# Designing a minibinder for the Protein Smg homolog

The target is the Protein Smg homolog from Gammaproteobacteria.

Target sequence: MKETIFDVLMYLFEHYMEDELEILPDSDSVRTELLAAGFEQVEVNKAFVWLESLSLQRAIKPTIPTSFRIFSTEEQAKLDLECRDLLMFLEHCGILNSTNREVVIDRALALEDEELTIEKLKWIVLLVLLSQPDEEIAFSRMEDIVYDLVPTYLN

Starting binder sequence: NKVTPEEARRALRRVNEGQRYVRREYRRALREGKSKEEAFEIVREKRKEIYRNKQILMRFIFQ

The two are predicted to dock like this:
């Protein structure tokens, strides 16, 4: 069974962002734990690159000038109708601005060789909002929207 | 630009303390008969504080 970059990302979020930590982790200790958990080094490296690239994508991307977004053929191949509807909904209600919407799309496309479900897209949105400065209100509202997810810290 | 280990340790303590507070108050709200939505709203401000400190931790781990 092949582990994906997304599987690494979910493990990281659950174990380092949702669980209570006794010891401050660093990059080396996190990599060691992922390998011990059975992830392949290639996928661990790709996940770290993906996260590093995310942290470099601050609100610099060009703003697309319409109230709805036209998706390219490549984007439609990755984001089905349901996924595209979610993005437009989130922007319409103010959880995503056009800049963050573009970061979400970019990060979704960067998950090569992965079928993107609406549930995976919701997690990508949360990760993007977590990486952006001053998005605490949007993040909390996104949590409300994905309410049926069970954050570890509430258990 | 880089998060120091001391800043990260402080953020970790705040996340841990905040999560314990949120868990306690969320459970209390449910015992009082509030819906999940209501209970989640009651802890919203603390959830925002946890978010800010999780950002610091994320930056430290992946910088």
């Amino acid at each position: 069974m092949k582990e994906t970059i997304f599987d690494v990302l979910m493990y990281l979020f659950e174990h380092y962002m949702e669980d209570e930590l006794e010891i401050l982790p660093d990059s080396d200790s996190v990599r060691t734990e992922l390998l011990a958990a059975g992830f392949e080094q290639v996928e661990v490296n790709k996940a770290f690159v993906w996260l590093e690239s995310l942290s470099l994508q601050r609100a610099i991307k060009p703003t697309i000038p319409t109230s709805f977004r036209i998706f390219s053929t490549e984007e439609q191949a990755k984001l089905d109708l349901e996924c595209r509807d979610l993005l437009m909904f989130l922007e319409h209600c103010g959880i995503l601005n056009s800049t963050n919407r573009e970061v979400v799309i970019d990060r979704a496309l960067a998950l090569e060789d992965e079928e993107l479900t609406i549930e995976k897209l919701k997690w990508i949105v949360l990760l993007v909002l977590l990486s952006q400065p001053d998005e605490e209100i949007a993040f909390s509202r996104m949590e409300d929207i994905v309410y049926d997810l069970v954050p570890t810290y509430l258990n | 630009n880089k998060v120091t280990p001391e800043e990260a340790r402080r953020a970790l303590r705040r996340v841990n303390e905040g999560q314990r507070y949120v868990r306690r108050e969320y459970r209390r709200a449910l015992r009082e008969g509030k819906s999940k939505e209501e209970a989640f709203e009651i802890v919203r401000e603390k959830r925002k504080e946890i978010y800010r400190n999780k950002q610091i931790l994320m930056r430290f781990i992946f910088q």

All structures and changes in binding described here are computed predictions, not measurements.

## 1. A8L + L12W + R23Q

With A8L + L12W + R23Q, all in the binder's first helix, the candidate comes out far behind the starting design in the prediction. Originally, A8 rests on target L24, L12 lies against target L21 and L24, and R23 hydrogen-bonds to the backbone of target Y153. The candidate cannot be placed reliably on the target. Crowding by the larger side chains and loss of the hydrogen bond are both plausible causes. The starting design remains the incumbent, the best so far.

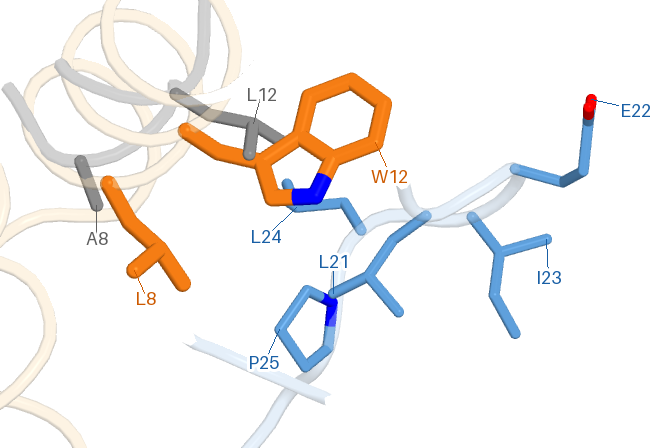
L12W and A8L beside target residues L21 to P25, with old side chains gray, new ones orange and the target blue. Here and below, any dashes link polar atoms that lie close in one sampled model; a bond that most other predictions lack is treated as absent in the text.

## 2. Q19R + Y26F + F60Y

Q19R + Y26F + F60Y brings a large predicted loss. In the incumbent's first helix, Q19 hydrogen-bonds to the backbone of target E18 and Y26 touches target L154. In its second, F60 covers target L24 and D26. No dependable binding geometry emerges after the edits, so the loss cannot be traced to any one site.

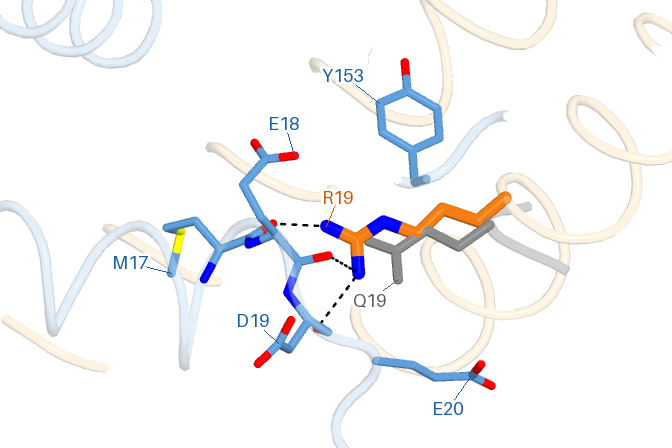
Q19R with target residues M17 to E20 and Y153.

## 3. F60L

F60L alone comes out behind in the prediction. Leucine keeps the contact with target L24 but no longer reaches D26 in the same loop. Both side chains are hydrophobic, which suggests that the broader aromatic ring covers this stretch of the target better.

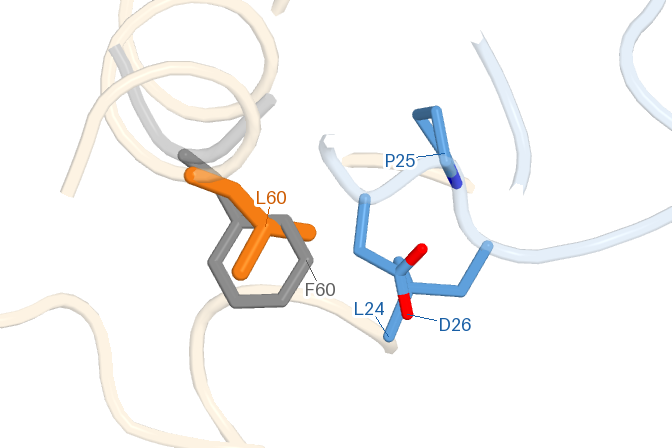
F60L next to target L24, P25 and D26.

## 4. K36H + Q55F

K36H + Q55F, both in the second helix, yields a predicted gain and becomes the incumbent. Where K36 leaned against target Y147, histidine hydrogen-bonds to that residue's backbone. Q55 donated hydrogen bonds to the backbone of target L130 and Q132, whereas phenylalanine lies across target S131, Q132 and P133, where a helix runs into a loop. Aromatic rings often sit well against proline, but this comparison cannot divide the credit between the edits.

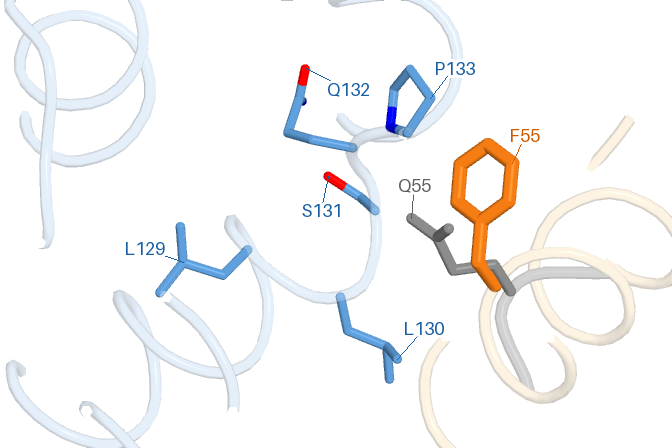
Q55F with target residues L129 to P133.

## 5. M58W

M58W comes out ahead in the prediction and is carried forward. In the binder's second helix, methionine touches target L130 and S131. Tryptophan retains these neighbors and extends to target M17, L51 and L127. The large indole ring probably helps by covering a mostly hydrophobic patch where several target helices meet.

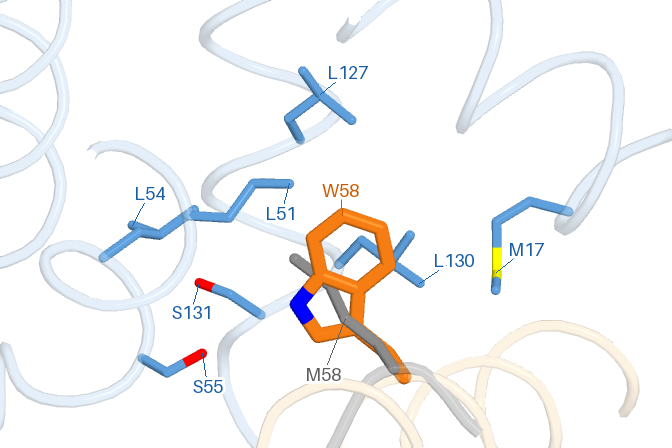
M58W among target M17, L51, L127, L130 and S131.

## 6. R20K + F40Y

A large predicted loss follows R20K + F40Y. Lysine preserves the salt bridge that binder R20 makes with target E20. In the second helix, however, F40 nestles against target E143, D144, Y147 and L154, and tyrosine keeps only L154. The added hydroxyl may fit poorly here, although the lysine could also contribute to the loss.

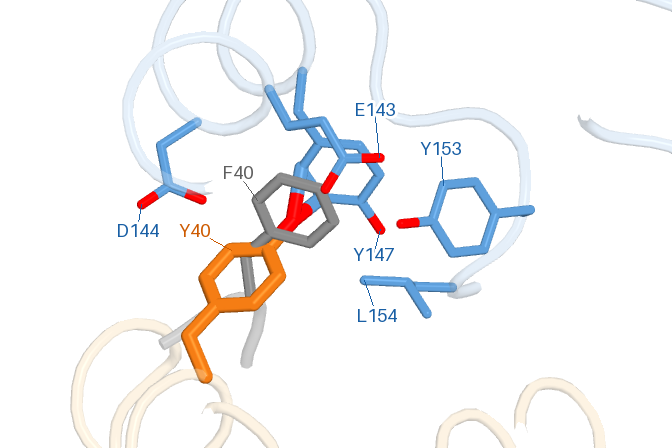
F40Y with target E143, D144, Y147 and L154.

## 7. F60R

F60R falls far behind the incumbent in the prediction. Phenylalanine rests on target L24, which arginine only grazes, and binder R9 loses its contact with that leucine too. A flexible, charged side chain appears to be a poor cover for this hydrophobic spot. Together with F60L, the result points to a preference for a broad nonpolar ring.

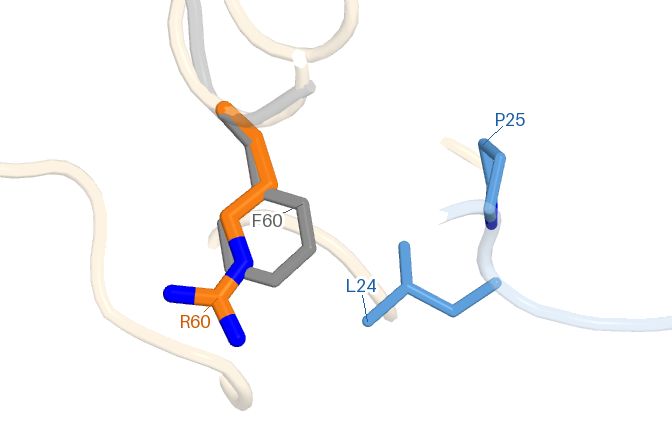
F60R beside target L24 and P25.

## 8. F55Q

Restoring glutamine with F55Q gives a predicted loss. The hydrogen bonds to the backbone of target L130 and Q132 return, but the ring's packing against target S131, Q132 and P133 disappears. Because binder H36 stays in place, this candidate isolates the value of F55. Burying surface seems to be worth more here than hydrogen bonds, which must first displace water from both partners.

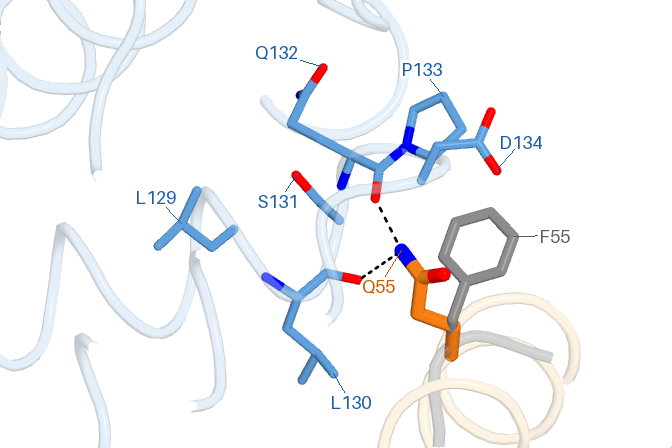
F55Q with target residues L129 to D134.

## 9. A8F + E37Q + I61V

For A8F + E37Q + I61V, the predicted loss is large. The incumbent's A8 meets target L24, its E37 sits near the similarly charged target D148, and its I61 touches target P25. Removing a repulsive charge should help in principle, yet the candidate has no trustworthy modelled position on the target. As in candidate 1, binder position 8 grows, so crowding is a possibility, though neither candidate tests it alone.

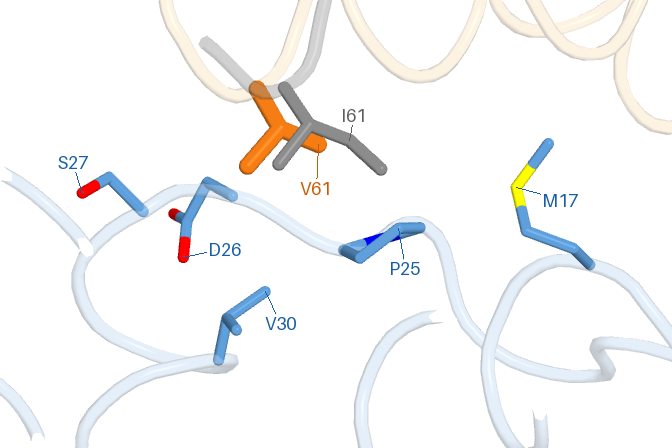
I61V near target M17, P25, D26, S27 and V30.

## 10. I61F

I61F comes out about level in the prediction, so the incumbent keeps isoleucine. Near the end of the binder's second helix, the ring reaches beyond target P25 to D26, S27, V30 and F48. Its neighbors adjust: binder W58 gains target L54 and a hydrogen bond to S55 but leaves M17, while binder F62 leaves target F48. These exchanges may cancel, so a wider footprint need not mean stronger predicted binding.

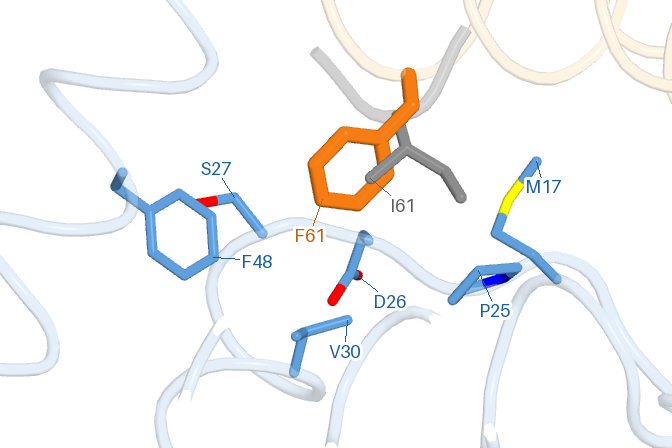
I61F with target P25, D26, S27, V30 and F48.

## 11. P5E + Y26H

The prediction puts P5E + Y26H far behind. At the start of the binder's first helix, proline and glutamate alike only brush target L24. Farther along, Y26 leans on target L154, whereas histidine finds no lasting partner, and binder F40 also loses target E143 and D144. A smaller, more polar ring may support this region less well, but an effect of P5E cannot be excluded.

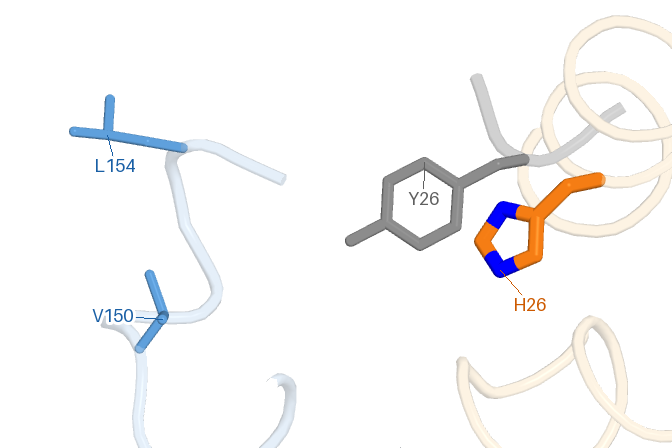
Y26H near target V150 and L154.

## 12. A8G + Y51F + I61F

A8G + Y51F + I61F produces a predicted gain, and all three edits pass into the new incumbent. Glycine largely gives up alanine's contact with target L24. In the second helix, Y51F removes the hydroxyl that hydrogen-bonded to the backbone of target L129, Q132 and E135. The ring stays against target L130, E135, E136 and F139 and now also packs against L129. Binder F61 repeats its contacts from candidate 10.

Since I61F alone made no clear difference, the gain presumably involves A8G, Y51F or an interplay among the edits. The tyrosine's hydrogen bonds are evidently dispensable in this combination.

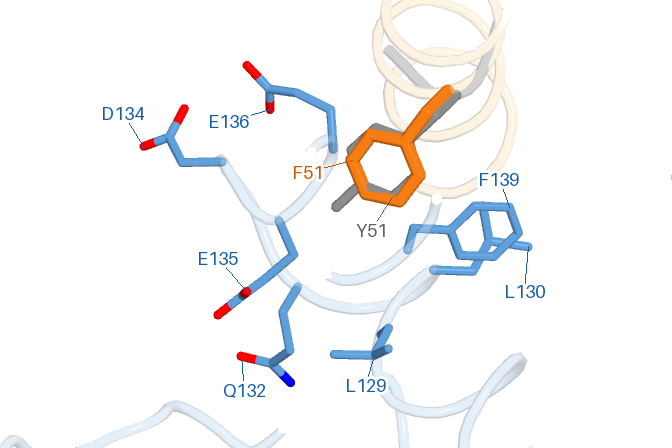
Y51F among target L129, L130, Q132, E135, E136 and F139.

## 13. L12I + F61E

L12I + F61E ends up far behind in the prediction, with no reliable model of the complex. The incumbent's L12 meets target L21, I23 and L24, while its F61 spans target P25, D26, S27, V30 and F48. Glutamate would bring a negative charge among hydrophobic residues and close to target D26, and isoleucine's branching could disturb the fit against the loop. Either might account for the loss.

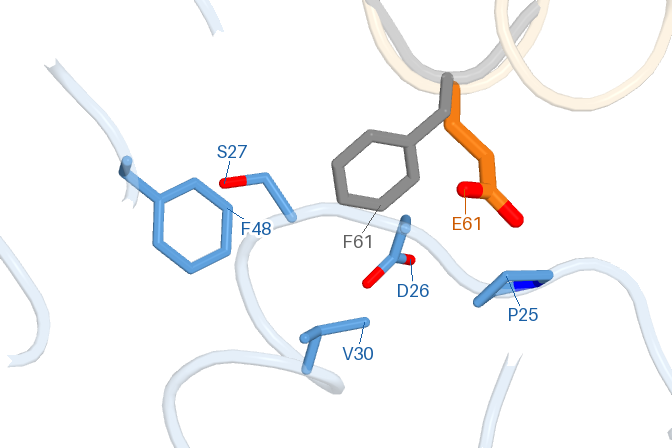
F61E, laid onto the earlier design's pose, with target P25, D26, S27, V30 and F48.

## 14. N16S + R27N

Shortening two first-helix side chains with N16S + R27N leads to a large predicted loss. N16 touches target E20 and hydrogen-bonds to the backbone of L21, but serine scarcely reaches E20. R27 hydrogen-bonds to the backbone of target L154 and N155 at the end of the chain, while asparagine makes no persistent contact. Both replacements are polar, so insufficient reach is a likely explanation, though their separate costs are unknown.

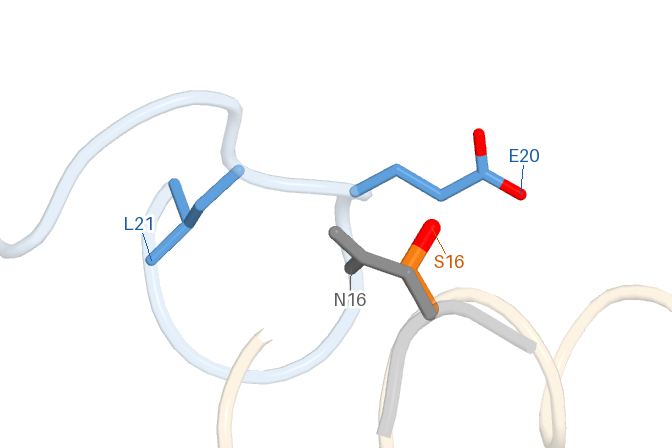
N16S beside target E20 and L21.

## 15. F40M

On its own, F40M causes a large predicted loss. Phenylalanine fits against target E143, D144, Y147 and L154, whereas methionine loses E143 and only skims the rest. Binder H36 and R44 also lose their hydrogen bonds to the backbone of target Y147 and S140, respectively. The rigid ring probably steadies this whole region. Tyrosine also lost contacts here, suggesting that the site needs both a flat shape and a nonpolar tip.

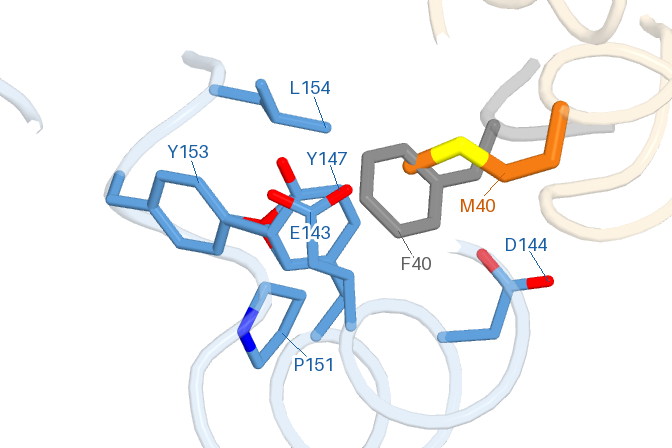
F40M with target E143, D144, Y147 and L154.

## 16. F51G

F51G comes out far behind in the prediction and leaves the binder's placement uncertain. The edit removes the ring that sits among target L129, L130, E135, E136 and F139. Glycine would leave this space empty and may also weaken the binder's second helix. Read alongside candidate 12, the result suggests that the ring matters much more than the hydroxyl.

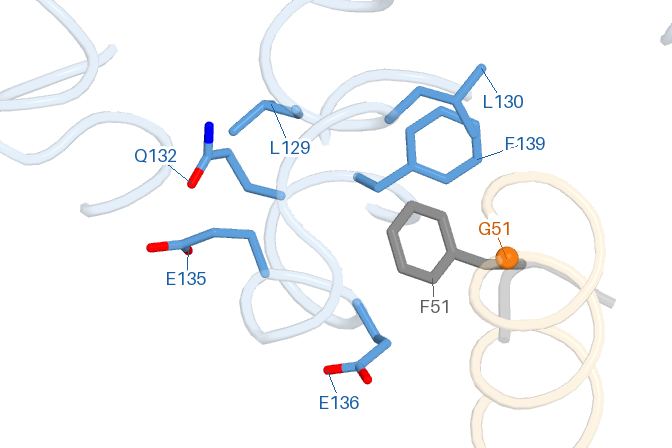
F51G with target L129, L130, Q132, E135, E136 and F139.

## What the predictions favor

The best design is candidate 12, which carries A8G + K36H + Y51F + Q55F + M58W + I61F. It comes out far ahead of the starting design in the prediction, and its interface is modelled with confidence.

Final binder sequence: NKVTPEEGRRALRRVNEGQRYVRREYRRALREGKSHEEAFEIVREKRKEIFRNKFILWRFFFQ

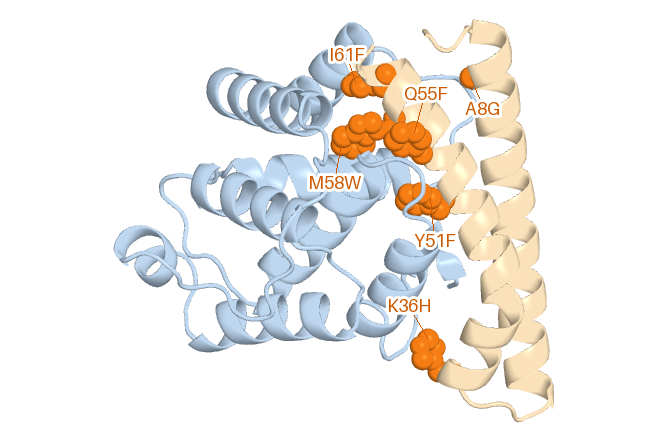
The whole final complex, with the target pale blue, the binder pale orange and the side chains that differ from the start as orange spheres.

The predictions most clearly favor aromatic side chains along the binder's second helix. F40 fits beside target Y147 and L154, F51 against target L129, L130 and F139, F55 over target P133, W58 between target L51 and L130, and F60 on target L24. Single edits support each of these choices. Binder position 61 accepts isoleucine or phenylalanine about equally.

Around these rings, the modelled interface pairs positive binder residues with target acids: R20 with E20, R44 with D144, R47 with E143 and D144, and R52 with E136. Binder N16, R27 and H36 reach the target's backbone, while L12 and Y26 supply packing. The evidence for these positions is weaker, since they were edited only in combination or not at all.

The predictions argue against shrinking the aromatic side chains, placing methionine at binder position 40, or putting a positive charge at position 60. Combined edits also suggest caution with bulk at positions 8 and 12, shorter side chains at 16 and 27, histidine at 26, tyrosine at 40 and a negative charge at 61. Overall, they favor closely fitting rings on the target's nonpolar patches, bordered by polar side chains long enough to reach its acids and exposed backbone.